# A minibinder against the helical face of PhoU

The target is the bacterial phosphate-specific transport system accessory protein PhoU: MPVHLRRDLDKLKRLILGFGAAVEENAQLSIKALREFDCSIAEHVIDRDNQINRDEVEIEEECLKILALHQPVAIDLRYVVTVLKINADLERIGDFSVNVCKRVRTLAKSPKVSMPRELNQIAEKAVSMVKASLDCLVEQDVVRARAVCAADDEVDDLQRKLYDIILGEIKSKPEEAPQWLQIFSTVRYFERMGDYATNIAEDVIYLVEGEVIRHKEQIN

The starting design is a 64-residue minibinder: RRRDDDRLLEFFKAVIEAFPPATDDTGDPDEAFDELYDLVRDHFDDDDDPEAWELFKEALKEVR

Predicted structure:
Amino acid sequence: MPVHLRRDLDKLKRLILGFGAAVEENAQLSIKALREFDCSIAEHVIDRDNQINRDEVEIEEECLKILALHQPVAIDLRYVVTVLKINADLERIGDFSVNVCKRVRTLAKSPKVSMPRELNQIAEKAVSMVKASLDCLVEQDVVRARAVCAADDEVDDLQRKLYDIILGEIKSKPEEAPQWLQIFSTVRYFERMGDYATNIAEDVIYLVEGEVIRHKEQIN
Amino acid sequence: RRRDDDRLLEFFKAVIEAFPPATDDTGDPDEAFDELYDLVRDHFDDDDDPEAWELFKEALKEVR
């Protein structure tokens, strides 16, 4: 009986990590689509959204099956609950990638504006945090998980700089406001990717240490 | 979270103030503002970013 639970938990681990890799790939492609104004890449990411949503449902159903069939306790129960939470967060990150790509379609039809380098910086930082949070899950590495949570300060700083840059561009060239508001929307989606990466990292800390980190406390 | 909302509210106020309602014929101020309103609604409606959409509407009430 414990062997069957271990087998099913190993399968669940492979499923969530495979899903994480697919979501990370879409997030990376969203950066490339935005940087290059590439509608072909953007449409590819948008078209994969249905598969992302189906994969999320499959993992949720596997978690429920494990709970019903094995009734796991202690650390094994905590692991299944953690996967349920991370699964939902990954689906949201997938949604943000799709939304970035929808902005790319609109931007590609518009007169081009010069992309600030801070846009690429926040995008790459947010997606690197997603990757690191998944690596923390694989390794159950609390030190790296805390580093992911701390990295959110850099994303916050970049967002503040980008808001100032975007506002300045809109004030000096109001005719470019549609393009800059699209870029503003992408900044918000990348900041949200970073936020959800910290949620995943907090769940890893909870899994390993057994403490609830999700409360209002800030992680330094 | 509350700090992020305050920052977003102030950003939207500043954007709205950059598109003041004009009362003369030098341009079509209603058209420019209508385009801004529609752009924000289309990008931040209930499906994409309802919190941003609500903050934009709040900023609009406070500025205008």

The site lies on PhoU's helices. Tyr163, Ile166, Leu167, Ile170, Pro174, Ala177, Pro178, Leu181 and Phe184 form a largely hydrophobic stretch. Around it are polar and charged residues, including Asp156, Arg160 and Lys171 along one helix, Asn99 and Arg103 on another, and Arg188 and Arg192 beyond Phe184. The binder meets this surface with two helices and the loops that follow them.

All structures here are predictions, and every effect on binding is computed from them rather than measured. Each variant is built on the best design so far and compared with it.

## The loop after helix 2 and the aromatic contacts

With D49T, computed binding goes down. The binder's loop residue Asp49 forms salt bridges with PhoU's Arg188 and Arg192, whereas threonine only grazes Arg188 and Tyr189. A neutral side chain cannot pair with these positive charges, which probably explains the loss.

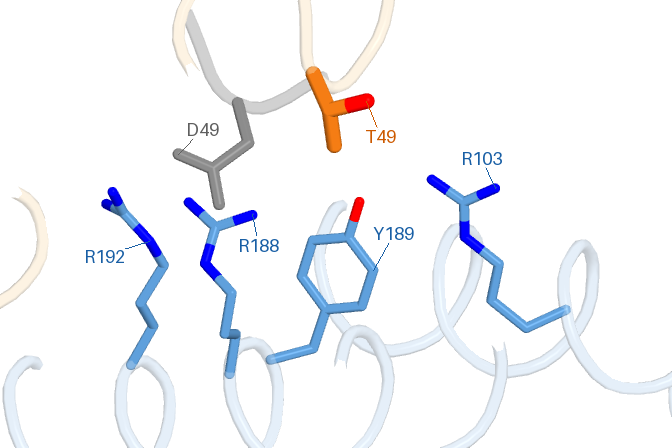
D49T near PhoU's Arg103, Arg188, Tyr189 and Arg192, with the old side chain in gray, the new one in orange and target residues in blue. The close-ups each come from a single predicted structure, whose polar contacts are dashed; the text counts only contacts that most of the models share.

The modelled interface deteriorates with A14I/H43W. On binder helix 1, Ile14 keeps alanine's contact with PhoU's Leu167 and adds Lys171. On helix 2, tryptophan gives up histidine's hydrogen bonds to the target's Arg103 and Gln182 and lies against Phe184 and Ser185, while the binder's Phe44 loses Phe184. The large ring may be crowding out its neighbour, though neither swap is tested alone.

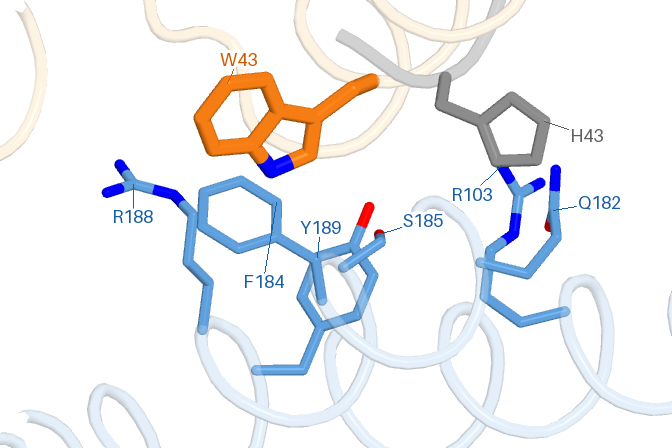
H43W among the target's Arg103, Gln182, Phe184, Ser185, Arg188 and Tyr189.

F11V/F12K sends computed binding sharply down. Beforehand, Phe11 of binder helix 1 nestles among PhoU's Tyr163, Ile166, Leu167 and Phe184, and Phe12 also touches Phe184. The variant cannot be placed reliably on the target, so its contacts are unknown. Shrinking one ring and replacing the other with a charge plausibly undermines the hydrophobic centre of the interface.

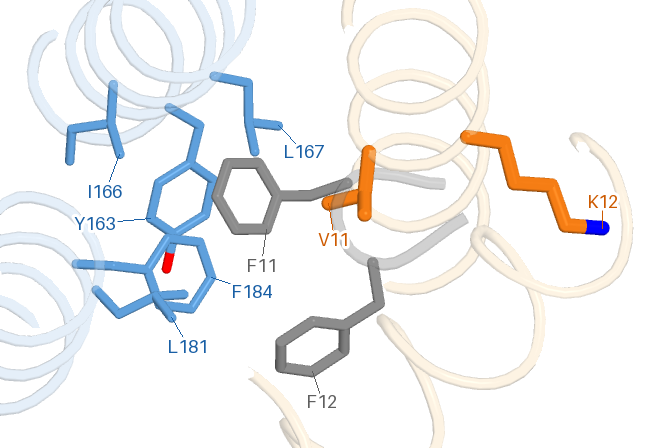
F11V/F12K with the target's Tyr163, Ile166, Leu167, Leu181 and Phe184.

## Helix 2 and the flanks of helix 1

H43V improves the modelled interface. The binder's histidine hydrogen-bonds to PhoU's Arg103 and Gln182. Valine holds Arg103 through a backbone hydrogen bond and rests against Leu181 and Gln182, while the binder's Phe12 comes away from Phe184. A compact nonpolar side chain seems to suit the spot beside Leu181 without needing a polar group of its own. Val43 is carried forward.

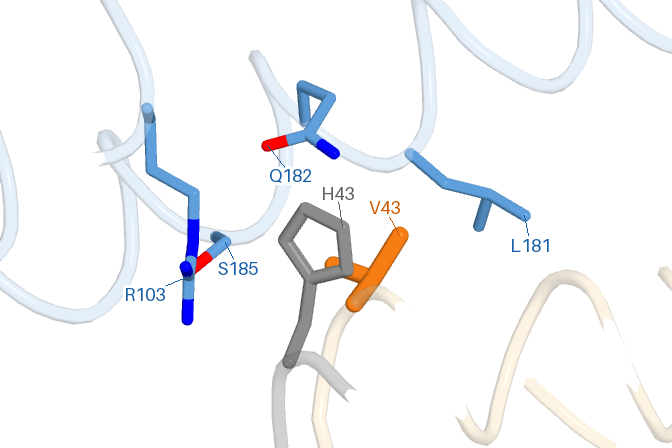
H43V beside PhoU's Arg103, Leu181, Gln182 and Ser185.

Computed binding stays about level with R7E/A14K. Arg7 of binder helix 1 lies along the target's Arg160 and Tyr163, close to a like charge. Glutamate makes a salt bridge with Arg160 but leaves Tyr163, so gain and loss may cancel. Lys14 touches PhoU's Leu167 as alanine does, and the binder's Phe12 regains Phe184. Neither swap is kept.

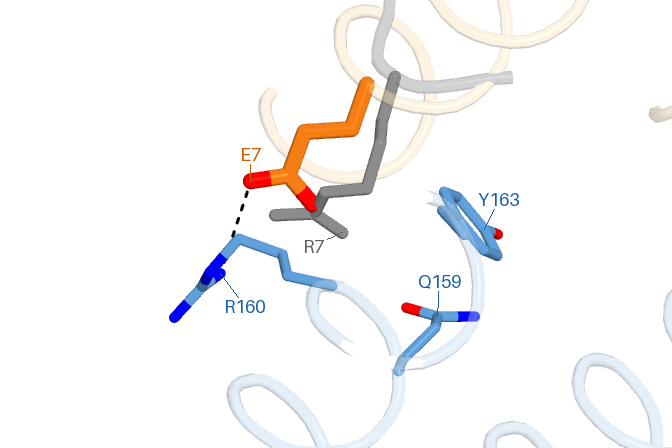
R7E facing the target's Gln159, Arg160 and Tyr163.

F19R/L39M also leaves the modelled interface much as it is. In the loop after binder helix 1, Phe19 touches PhoU's Ala177, while arginine finds no lasting partner. On helix 2, methionine covers the same Ala177, Pro178 and Leu181 as leucine, as one might expect from a similar nonpolar side chain. A new contact between the binder's Pro21 and the target's Pro174 may offset the lost ring. The pair is set aside.

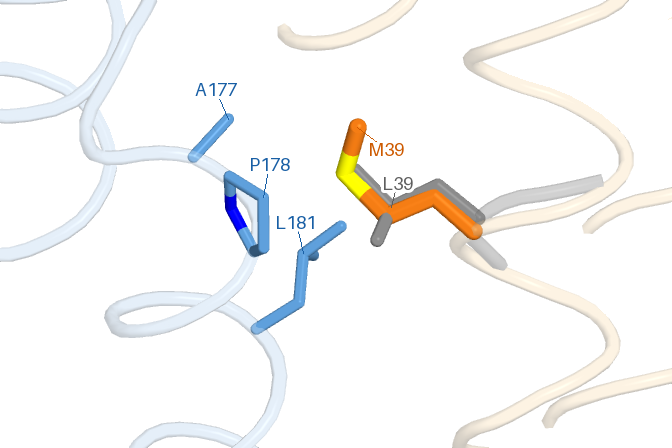
L39M next to PhoU's Ala177, Pro178 and Leu181.

For A18N/F44P, computed binding drops steeply. The binder's Asn18 touches PhoU's Lys171, as alanine does. Phe44 on helix 2 lies against the target's Phe184 and Ser185, but proline makes no persistent contact. The binder's Phe12 reaches Phe184 and its Asp47 pairs with PhoU's Lys102, without rescuing the result. Proline is the likelier cause, since it removes an aromatic ring and lacks the backbone NH that a helix uses, but the swaps are not separated.

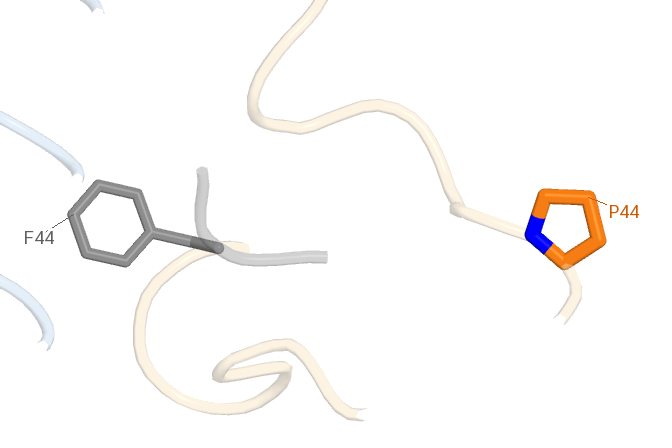
F44P, with the old binder laid onto the new pose and no target residue near enough to draw.

Computed binding goes up with E10R/L39N. Binder position 10 has no regular target contact as either glutamate or arginine. Asn39 keeps only PhoU's Pro178 from leucine's patch of Ala177, Pro178 and Leu181. Meanwhile the binder's Val40 reaches Leu181 and its Phe19 reaches Ile170. The gain may come from this resettling of nearby hydrophobic residues or from the change in overall charge, and neither swap can take the credit alone. Both join the best design so far.

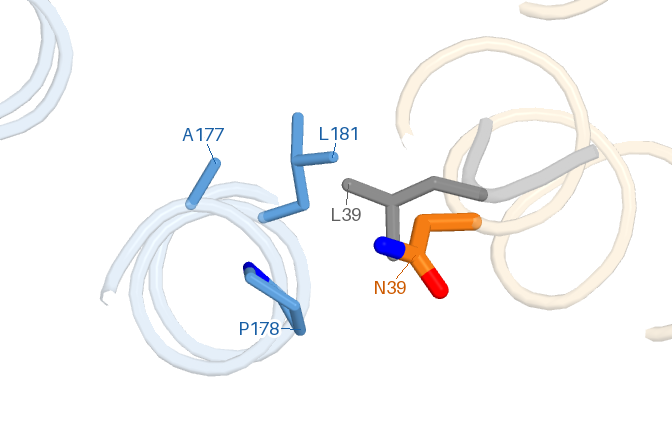
L39N alongside the target's Ala177, Pro178 and Leu181.

L8Y/V43L makes the modelled interface deteriorate. Leu8 of binder helix 1 sits against PhoU's Phe184, whereas tyrosine meets Tyr163 and Arg188 and hydrogen-bonds to Gln159 and Glu191. Leu43 spreads over the target's Arg103, Leu181, Gln182 and Ser185 but loses valine's backbone hydrogen bond to Arg103. The binder's Phe12 picks up Phe184. The added contacts do not pay off, perhaps because the larger side chains disturb the fit at one position or both.

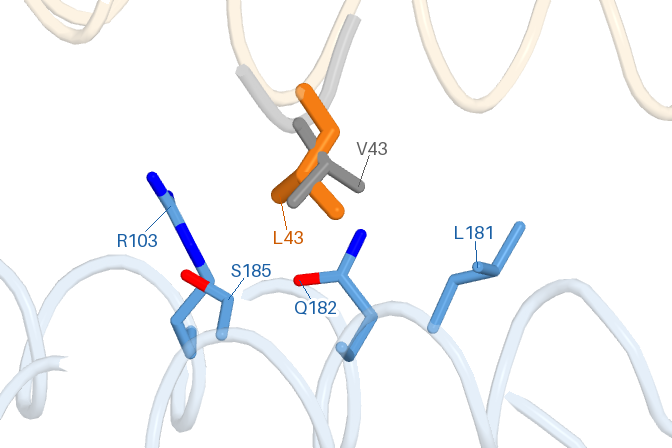
V43L with PhoU's Arg103, Leu181, Gln182 and Ser185.

## The charged edges and the loops

R7E on its own makes no appreciable difference to computed binding. In the best design so far, the binder's Arg7 has a salt bridge to PhoU's Asp156, a hydrogen bond to Gln159 and contacts with Arg160 and Tyr163. Glutamate trades these for contact and a salt bridge with Arg160, and the binder's Phe12 again touches Phe184. This edge of the target carries both charges, which may be why either sign is tolerated. Arg7 stays.

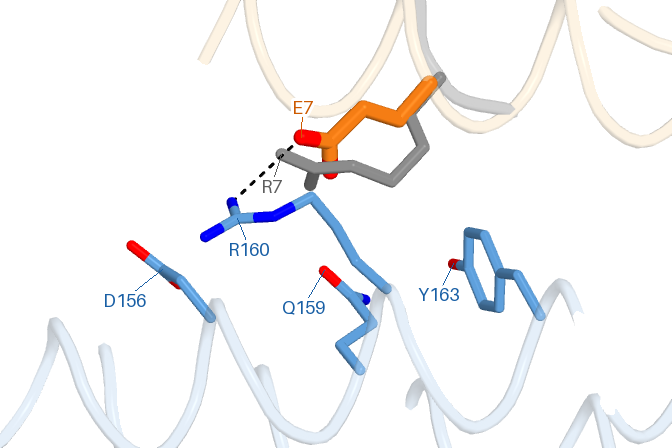
R7E among the target's Asp156, Gln159, Arg160 and Tyr163.

The modelled interface deteriorates markedly with D49Y. The binder's tyrosine leans on PhoU's Arg192 but cannot replace aspartate's salt bridges to Arg188 and Arg192, and a contact gained between the binder's Phe12 and Phe184 does not compensate. Together with the threonine result, this suggests that the negative charge is what matters here.

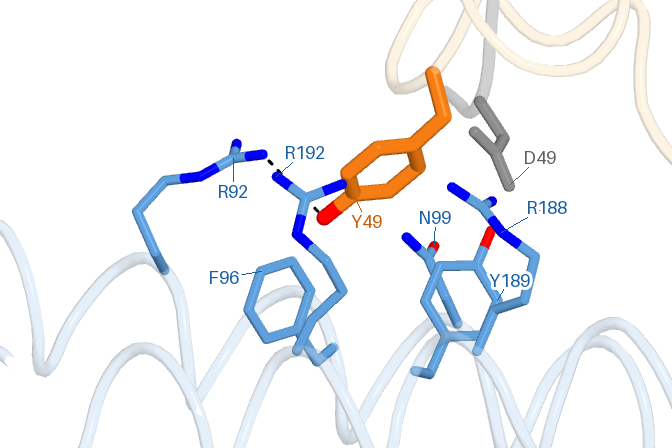
D49Y surrounded by PhoU's Arg92, Phe96, Asn99, Arg188, Tyr189 and Arg192.

With F19W, computed binding is essentially unchanged, although the binder shifts on the target. Phe19 touches PhoU's Ile170 and Pro174, while tryptophan lies over Ala177, Pro178 and Leu181. The binder's Phe11 gains Ile170, its Asp4 leaves the like charges of Asp156 and Glu191 to pair with Arg160, and its Arg7 switches from Asp156 to Asp164. The two arrangements appear comparable, and Phe19 remains.

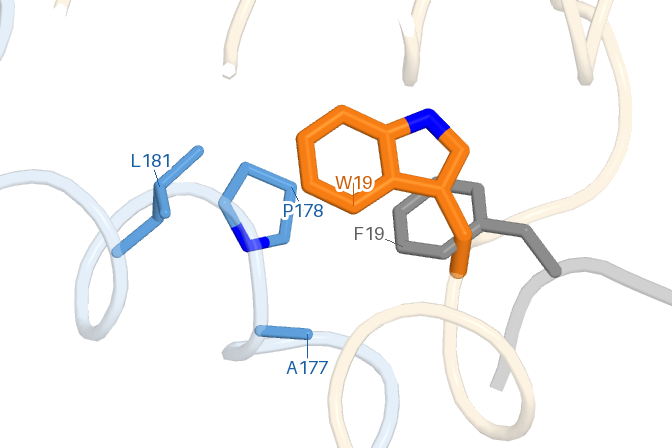
F19W near the target's Ala177, Pro178 and Leu181, with the old binder laid onto the new pose.

V43I/D49Y brings a large fall in computed binding. The binder's Ile43 keeps valine's contacts with PhoU's Leu181 and Gln182 but loses the backbone hydrogen bond to Arg103. Tyr49 touches Arg188 and Arg192 without the salt bridges, and the binder's Arg7 loses its pairing with Asp156. D49Y alone already causes a large fall, so this says little about isoleucine.

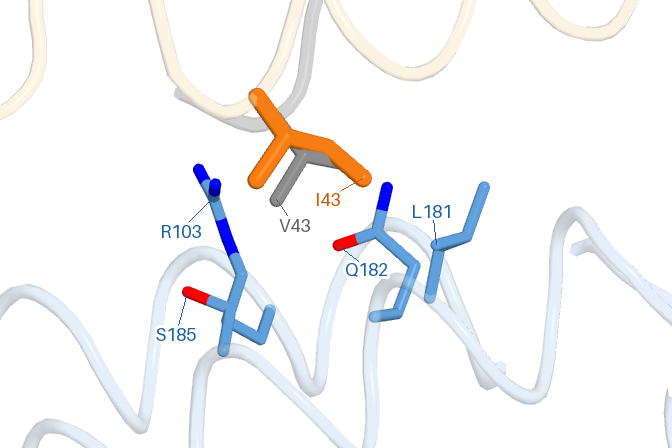
V43I beside PhoU's Arg103, Leu181, Gln182 and Ser185.

## The ends of helix 1 and the periphery

The modelled interface improves with A14G/A18I. On binder helix 1, Gly14 keeps only a trace of alanine's contact with PhoU's Leu167. One turn along, Ala18 just brushes Lys171, whereas isoleucine fits against Ile170, Lys171 and Pro174. The binder's Phe19 also gains Ala177. Better coverage of this largely nonpolar patch is a plausible explanation, though glycine may help by making room. Both swaps are carried forward.

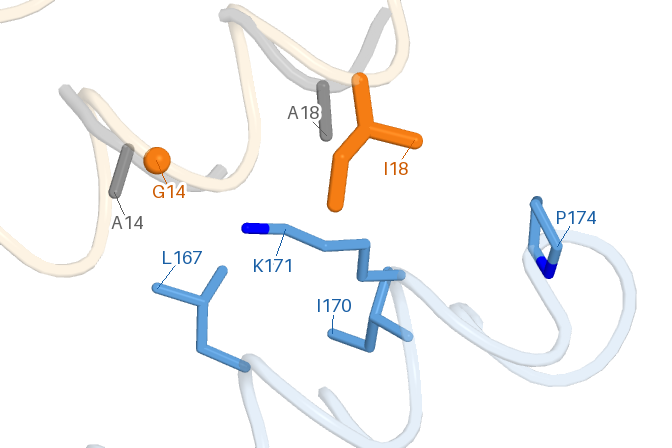
A18I and A14G opposite the target's Leu167, Ile170, Lys171 and Pro174.

R2E leaves computed binding about the same and is not kept. At the start of binder helix 1, neither arginine nor glutamate engages PhoU consistently, so the reversed charge probably has little to act on.

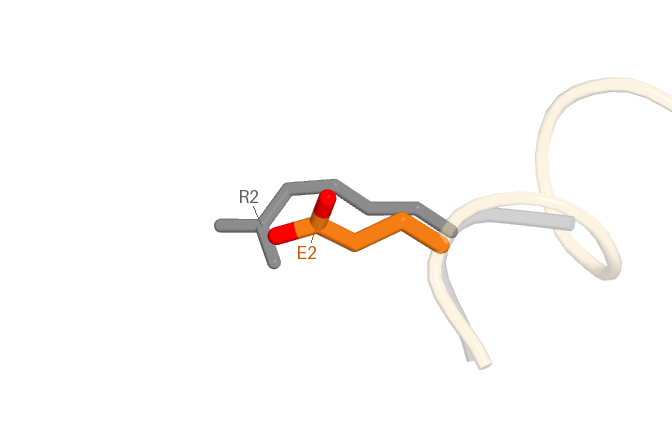
R2E, with no target residue close enough to draw.

The modelled interface holds steady with A22R/P29T. Both positions lie in the loop between the binder's helices and lack stable target contacts before and after. The loop appears to tolerate these swaps, and neither is adopted.

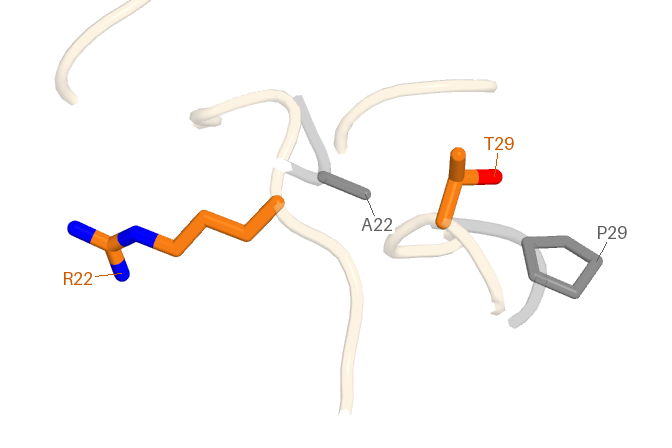
A22R/P29T, with no PhoU residue within drawing range.

Computed binding hardly moves with D48A. The binder's loop residue Asp48 touches and hydrogen-bonds to PhoU's Asn99, and has backbone hydrogen bonds with Tyr189 and Arg192. Alanine retains only the one with Tyr189, while the binder's Arg1 gains a salt bridge to the target's Asp152. Asp48 stays, but its side chain looks far more dispensable than that of Asp49.

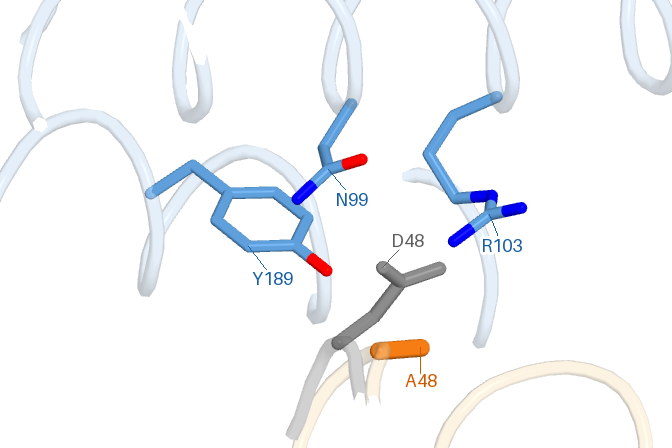
D48A near the target's Asn99, Arg103 and Tyr189.

Combining R2E/A22R has no clear effect on the modelled interface. Neither binder position settles against PhoU with the old or the new side chain, in line with the earlier variants at these sites. The pair is not retained.

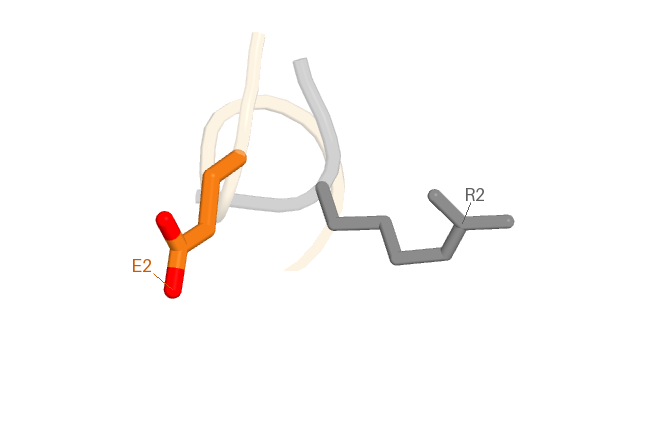
R2E in the R2E/A22R variant, with no target residue near enough to show.

## The resulting complex

The best design overall carries E10R/A14G/A18I/L39N/H43V. Its computed binding is far above that of the start, and its interface is predicted with confidence.

Its sequence is: RRRDDDRLLRFFKGVIEIFPPATDDTGDPDEAFDELYDNVRDVFDDDDDPEAWELFKEALKEVR

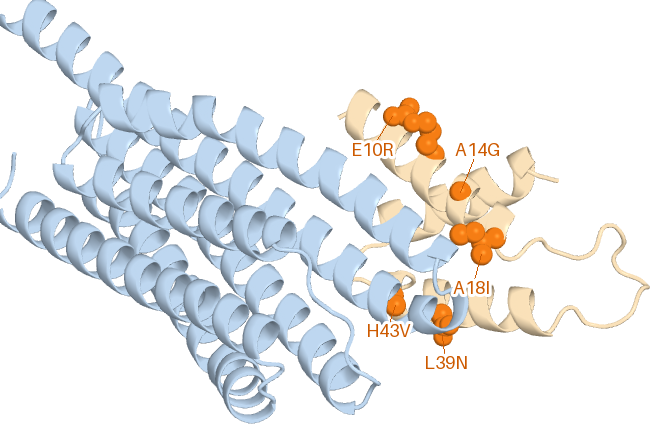
The whole final complex, with PhoU in pale blue, the binder in pale orange and the side chains that differ from the start as orange spheres.

## What PhoU wants from a binder

The predictions favor a hydrophobic centre in which the binder's Leu8, Phe11 and Phe44 gather around PhoU's Phe184, with Phe11 also covering Tyr163, Ile166 and Leu167. They favor extending it toward the target's Ile170 and Pro174 with isoleucine at binder position 18, seen together with glycine at 14.

The clearest single-swap preferences are at binder positions 43 and 49. Compact valine at 43 sits against PhoU's Leu181 and Gln182 while keeping a backbone hydrogen bond to Arg103. Negatively charged aspartate at 49 pairs with the target's Arg188 and Arg192. Asparagine at binder position 39 is favored in combination with arginine at 10, while positions 2, 7, 19, 22, 29 and 48 tolerate the swaps tried.

The predictions argue against a neutral residue at binder position 49, against removing the rings at 11 and 12 together, and against proline at 44 alongside asparagine at 18. Extra bulk at 8 or 43 also calls for caution, although that evidence comes only from combined swaps.